# A nanobody against a Flavobacteriales thiamine phosphate synthase/TenI domain protein

The starting design is a 117-residue nanobody whose CDR2, CDR3 and framework rest against a mostly helical patch of the target, a thiamine phosphate synthase/TenI domain-containing protein from a Flavobacteriales bacterium.

Target sequence: MEVIVITSSSEKEKEITQIIRLFENGLQTLHIRKPKWSTKDISLFIESIPQEYHSKIVIHGHYKLAVKYKLKGIHLHRKHRNNKLKNRWNRLLIKLRHPSLIITSTFNSIESLRENSLSLDYVFLNSVFTSHSYYNKDEEAGVNLLKSILNKANIPVYALGGVTKDRIDVVRAAGFQGVGLSSAVWKHIDKNPQEVLSLIQAA

Starting nanobody: QVQLQESGGGLVQAGGSLRLSCKASGITLSSYTTTWYRQAPGKERELVALIARGGYITTVDSVKGRFTISRDNVQNTVYLEMNNLKPEDTAVYYCNAYNPDSGVSYWGQGTQVTVSS

Numbering runs sequentially along each chain and follows no antibody scheme. The complexes described here are computer models, and every binding outcome is predicted from them rather than measured.

In the nanobody's framework, Y37 hydrogen-bonds to target E52, L47 lies against target I20 and P50, and D61 forms a salt bridge with target R21. CDR2 covers the target's I16, I20, E47, S48 and P50, while CDR3 reaches its E47, Q51, K68 and Y69.

Each step makes one mutation in the working design, the best nanobody so far, and is judged against it. Mutated positions always belong to the nanobody.

## CDR2 and CDR3 on the target helices

Q: Step 1. Y56, in CDR2, rests against target S48. How would you describe the predicted impact of Y56F on binding?

A: Strongly negative, most likely. The model finds no reliable placement for the variant. Only a hydroxyl is removed, and it has no evident hydrogen-bond partner, so the contacts do not explain the result. Y56 stays.

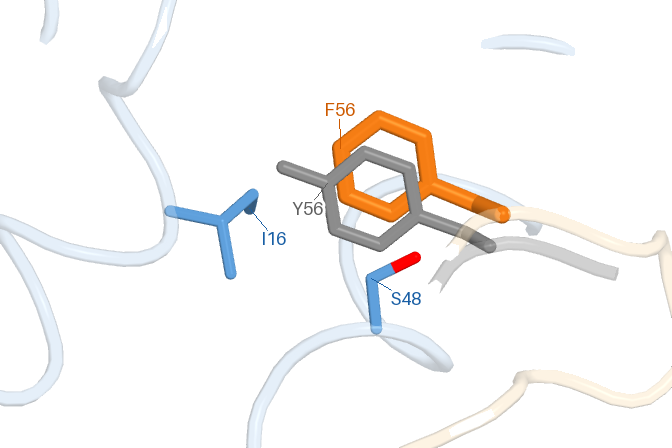
Y56F near target I16 and S48, with the old side chain gray, the new one orange and target residues blue. Throughout, dashed lines are the polar contacts of just the one model drawn; the discussion ignores those that don't recur across predictions.

Q: Step 2. D101, in CDR3, forms a salt bridge with target K68. What is the expected binding outcome of D101Y?

A: Probably much diminished binding, with no convincing bound arrangement. A bulky, neutral tyrosine cannot supply the charge that pairs with the lysine, which may account for the loss. D101 is kept.

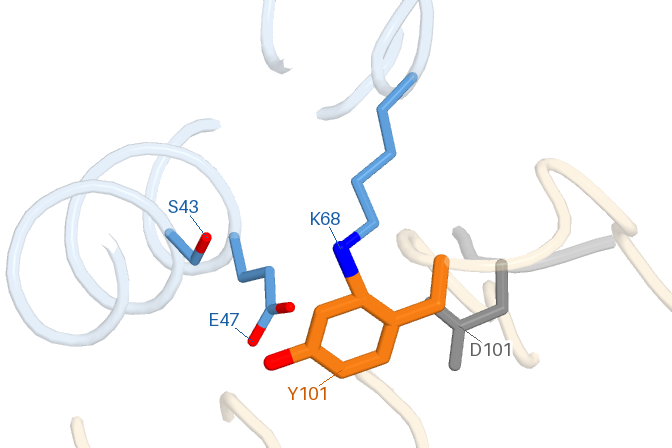
D101Y with target S43, E47 and K68.

Q: Step 3. Y98, also in CDR3, lies against target Q51. Characterise the modelled effect of Y98W on binding to the target.

A: Favourable: predicted binding improves. W98 hydrogen-bonds to Q51 and packs against target E47, Q51, H54 and Y69. The broader indole plausibly covers surface that tyrosine cannot reach, while offering an NH for hydrogen bonding.

The surroundings adjust too. Nanobody A52 meets target S48, and D101 comes near the like-charged target E47. Nanobody T58 loses its hydrogen bond to the S48 backbone, and P100 leaves target Y69. Y98W enters the working design.

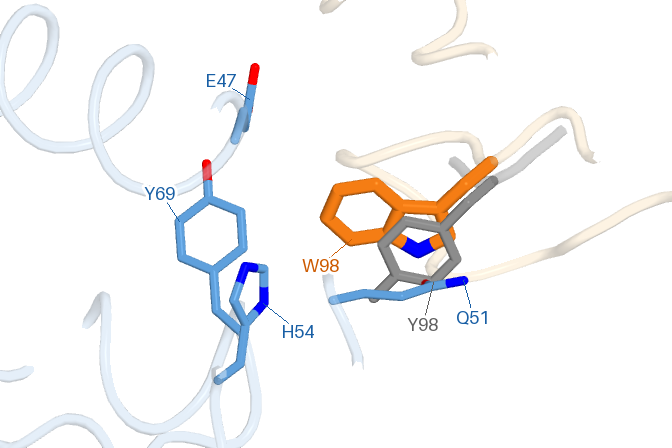
Y98W among target E47, Q51, H54 and Y69.

Q: Step 4. With W98 in place, Y56 leans on target I16 and S48. Determine whether predicted binding rises after Y56F.

A: No, it stays about flat. F56 keeps both neighbours, suggesting that the hydroxyl is dispensable here. The contrast with step 1 shows that one mutation can score differently in closely related designs. The working design retains Y56.

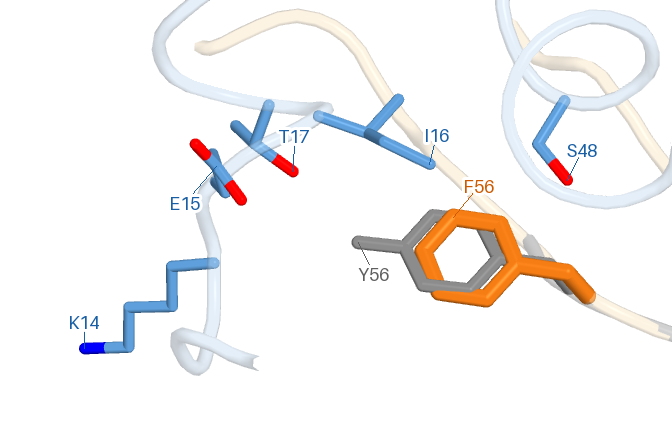
Y56F beside target K14, E15, I16, T17 and S48.

## Around target E47

Q: Step 5. R53, in CDR2, forms a salt bridge with target E47, though it also lies near the positive target K68. How would you describe the predicted impact of R53N?

A: Very negative, most likely. The variant has no dependable docked position. Asparagine is short and neutral, and losing the E47 pairing appears to cost far more than any relief from repulsion by K68. R53 remains.

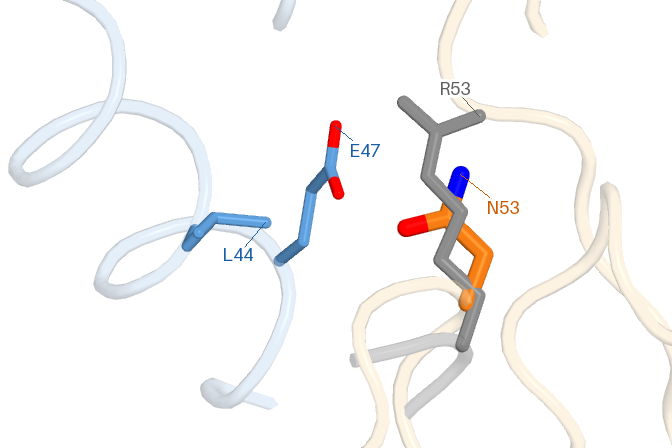
R53N near target L44 and E47.

Q: Step 6. Starting again from R53 paired with target E47, what is the expected binding outcome of R53H?

A: Probably far weaker binding, again without a trustworthy complex. Histidine is shorter than arginine and mostly uncharged at neutral pH, so it is presumably a poor partner for the glutamate. The arginine is retained.

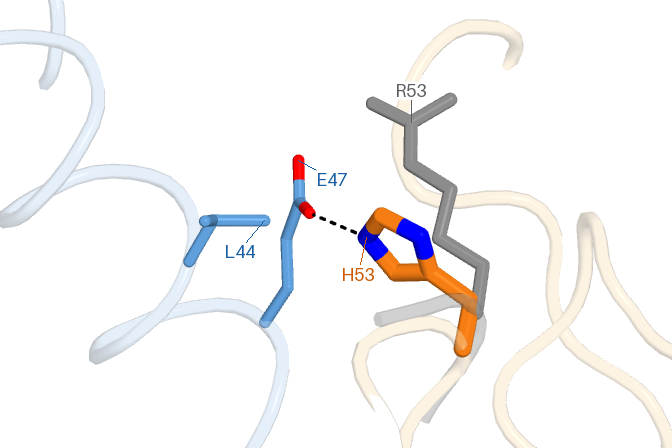
R53H alongside target L44 and E47.

Q: Step 7. P100, in CDR3, sits against target E47. Characterise the modelled effect of P100L on binding.

A: Highly unfavourable: predicted binding suffers, and the nanobody's placement becomes uncertain. Proline restricts the backbone and may hold the loop so that its neighbours W98 and D101 face their partners. Leucine is hydrophobic but offers no such restraint. P100 stays.

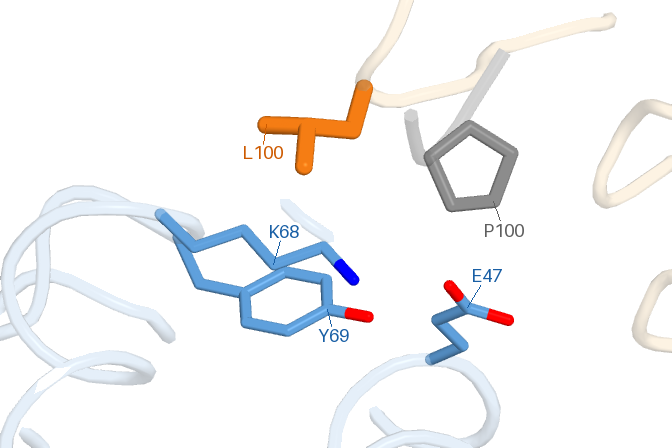
P100L with target E47, K68 and Y69.

Q: Step 8. T33, in CDR1, only grazes target E47. Determine whether predicted binding rises after T33E.

A: No, it falls sharply, and no credible complex emerges. A longer, negative side chain near E47 would probably repel it and might disturb its pairing with nanobody R53. Even a position with little contact can limit what fits. T33 is kept.

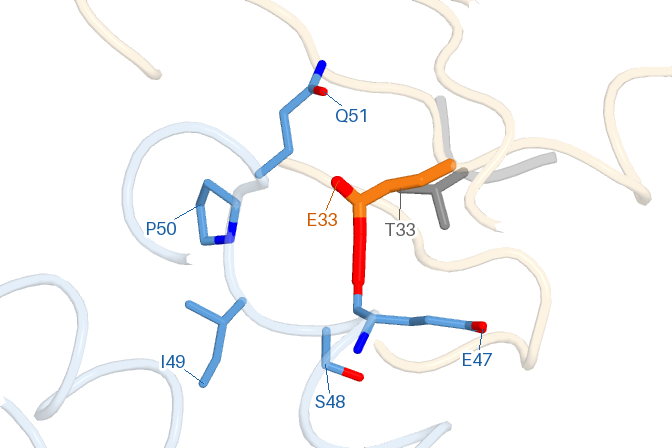
T33E facing target E47, S48, I49, P50 and Q51.

Q: Step 9. W98 lies against target E47, Q51, H54 and Y69 and hydrogen-bonds to Q51. How would you describe the predicted impact of W98P?

A: Severely negative, most likely. The model cannot settle on a binding mode. Proline removes both the broad aromatic surface and the hydrogen-bond donor, and it may also distort the CDR3 backbone. W98 remains.

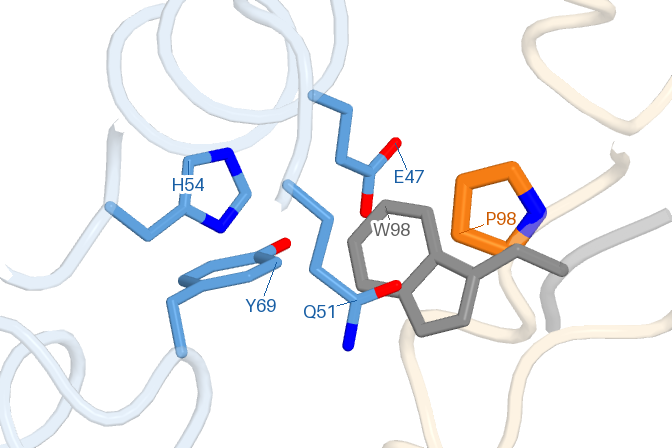
W98P amid target E47, Q51, H54 and Y69.

## The surfaces around target S48 and K68

Q: Step 10. L50, in CDR2, packs against target S48 and P50. What is the expected binding outcome of L50V?

A: Probably diminished binding. V50 just brushes P50 and no longer rests on S48, while nanobody W98 loses contact with target E47. Valine is hydrophobic like leucine but shorter, so reach seems to matter here. L50 is retained.

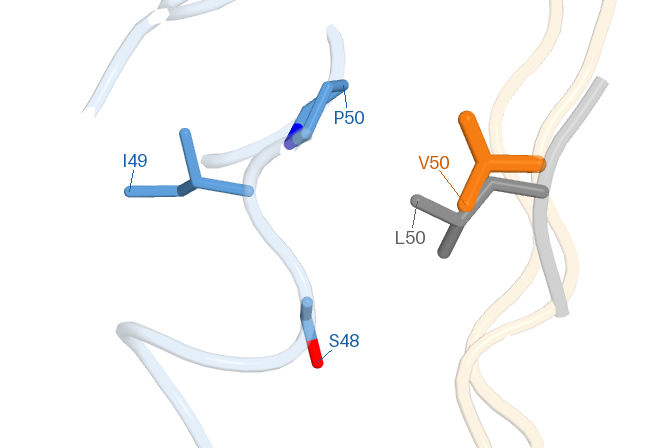
L50V opposite target S48, I49 and P50.

Q: Step 11. Return to P100, which rests on target E47. Characterise the modelled effect of P100E on binding.

A: Very unfavourable: predicted binding drops steeply, with no well-defined complex. Glutamate would add negative charge beside target E47 and nanobody D101. Since neutral leucine also fares badly, losing proline's compact, rigid shape is the simpler shared explanation. P100 stays.

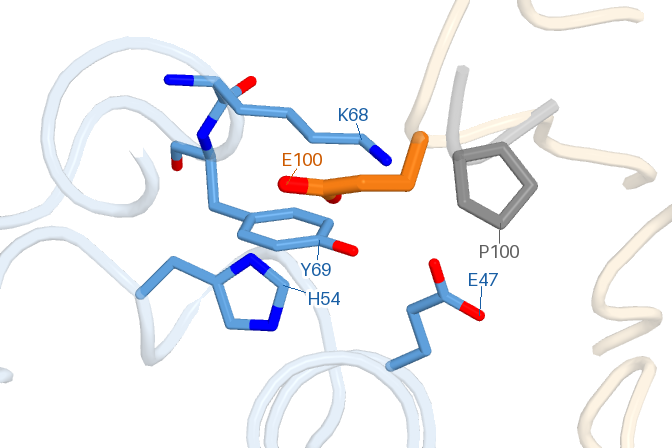
P100E, laid onto the earlier design's pose, with target E47, H54, K68 and Y69.

Q: Step 12. Y56 still contacts target I16 and S48. Determine whether predicted binding rises after Y56S.

A: No, it is roughly level. S56 makes only glancing contact with S48, and nanobody A52 and W98 part from target S48 and E47, respectively. Apparently neither the ring at 56 nor those other contacts contribute much in this design. With no clear gain, Y56 is kept.

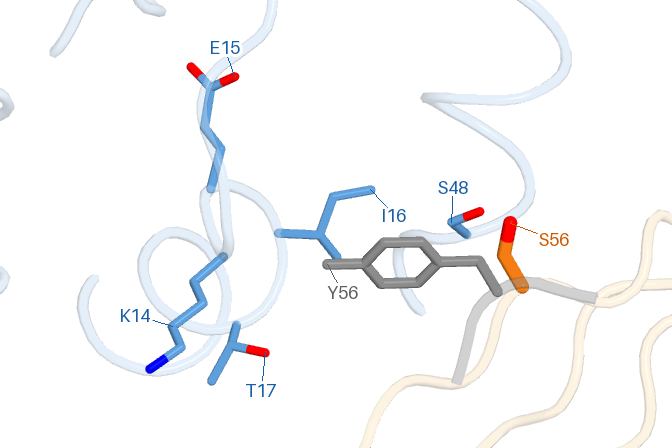
Y56S next to target K14, E15, I16, T17 and S48.

Q: Step 13. D101 pairs with target K68 but sits near the negative target E47. How would you describe the predicted impact of D101N?

A: Negative, most likely. N101 scarcely reaches K68, and the salt bridge is gone. Asparagine nearly matches aspartate in shape, so the comparison suggests that attraction to K68 outweighs repulsion from E47. The larger loss with tyrosine may reflect its added bulk. D101 remains.

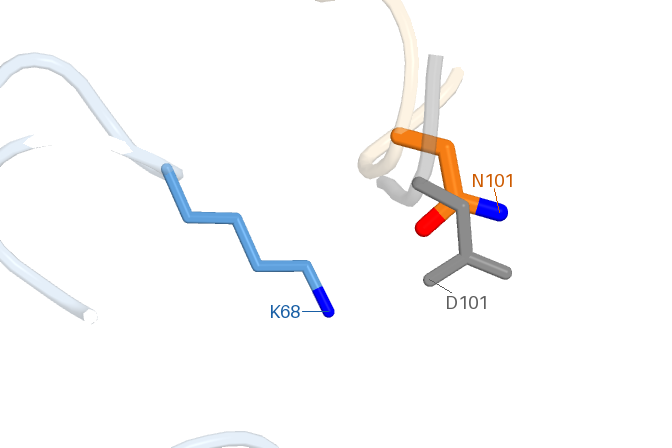
D101N near target K68.

## CDR2 along the helix bearing L44

Q: Step 14. G54, in CDR2, has no consistent contact with the target. What is the expected binding outcome of G54S?

A: Probably improved binding. S54 lightly touches target L44 and S48, while the contacts of nanobody A52 with target S48 and of W98 with target E47 disappear. These changes hardly explain the gain, though a small side chain might fill a little space or steady the loop. G54S joins Y98W in the working design.

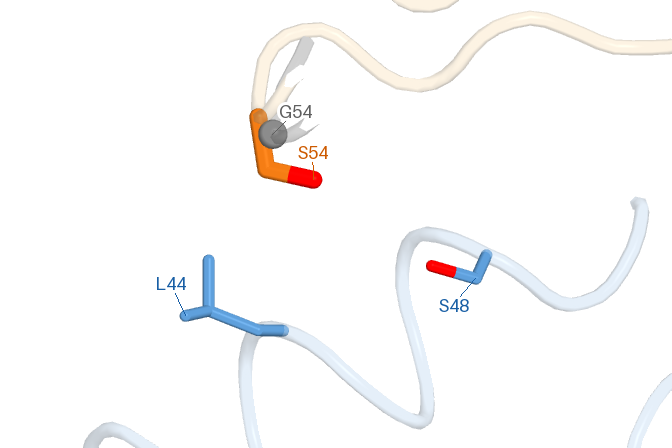
G54S beside target L44 and S48.

Q: Step 15. With S54 next door, R53 still pairs with target E47 and lies near target K68. Characterise the modelled effect of R53H in this setting.

A: Strongly unfavourable: predicted binding suffers greatly. This time there is a complex to inspect. H53 packs against E47 and hydrogen-bonds to it, and nanobody W98 regains contact with that glutamate. A hydrogen bond thus seems a poor substitute for arginine's salt bridge. R53 is retained.

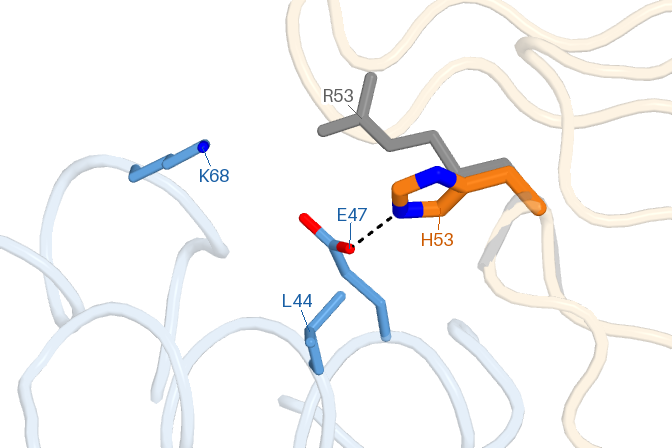
R53H with target L44, E47 and K68.

Q: Step 16. In the design carrying S54 and W98, Y56 lies against target I16 and S48. Determine whether predicted binding rises after Y56F.

A: No, it is essentially unchanged. F56 preserves the same packing, as in step 4, which again suggests that the hydroxyl adds little once W98 is present. Y56 stays.

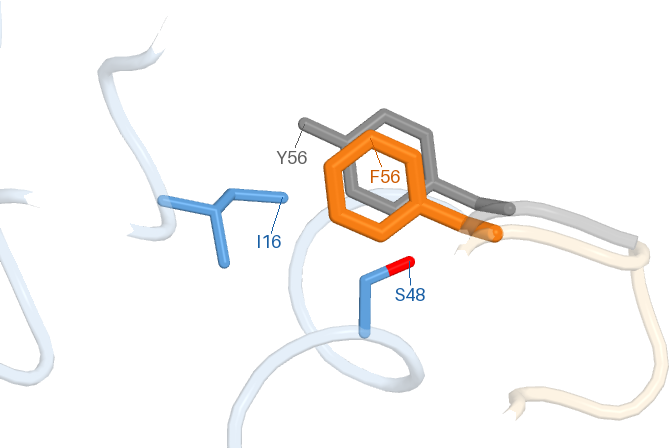
Y56F against target I16 and S48.

Q: Step 17. Consider again R53 and its salt bridge to target E47. How would you describe the predicted impact of R53Y?

A: Heavily negative, most likely, with no secure placement on the target. Tyrosine is large and can donate a hydrogen bond, but it carries no positive charge. Together with asparagine and histidine, it points to a need for arginine's charge and flexible reach. R53 is kept.

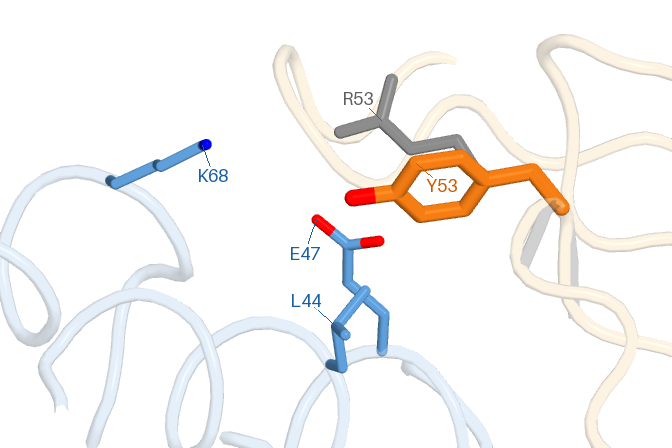
R53Y, laid onto the earlier design's pose, with target L44, E47 and K68.

Q: Step 18. S54 makes light contact with target L44 and S48. What is the expected binding outcome of S54V?

A: Probably diminished binding. V54 packs more fully against L44, so additional hydrophobic contact is not automatically helpful. Its branched side chain may suit the loop's backbone less well, or serine's polarity may matter, but the contacts do not settle this. S54 remains.

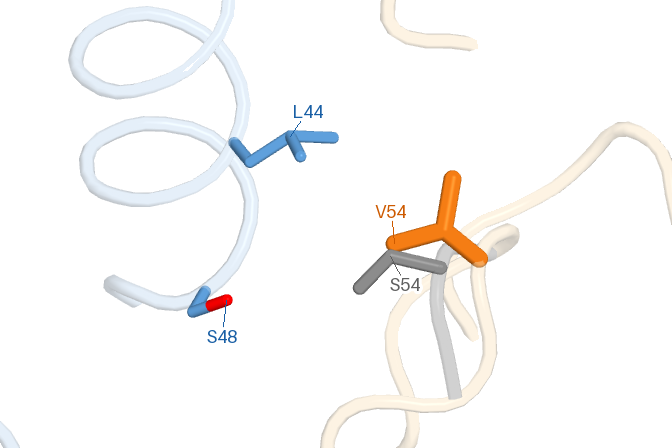
S54V near target L44 and S48.

## The whole interface

The best design overall comes from step 14 and carries Y98W and G54S. It is predicted to bind far better than the starting nanobody, although confidence in its modelled interface is only moderate.

Final nanobody: QVQLQESGGGLVQAGGSLRLSCKASGITLSSYTTTWYRQAPGKERELVALIARSGYITTVDSVKGRFTISRDNVQNTVYLEMNNLKPEDTAVYYCNAWNPDSGVSYWGQGTQVTVSS

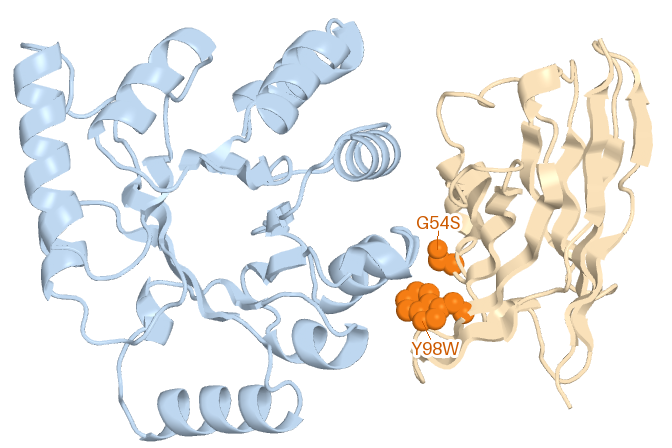
The whole final complex, with the target pale blue, the nanobody pale orange and the side chains changed by G54S and Y98W as orange spheres.

The predictions favour complementary charges, with nanobody R53 opposite target E47 and D101 opposite target K68, despite a like charge near each. They favour tryptophan at 98 to cover target Q51, H54 and Y69, proline at 100 against target E47, and leucine's reach at 50 across target S48 and P50. Small, polar serine is preferred at 54, while 56 accepts phenylalanine or serine in designs carrying W98.

Nanobody Y37, L47, T58 and D61 also contact the target, and its K64 lies near the like-charged target K14, but their importance is untested. The changes the predictions advise against are neutral residues at 53 or 101, glutamate at 33 near target E47, valine at 50 or 54, and replacements that sacrifice the aromatic surface at 98 or the proline at 100.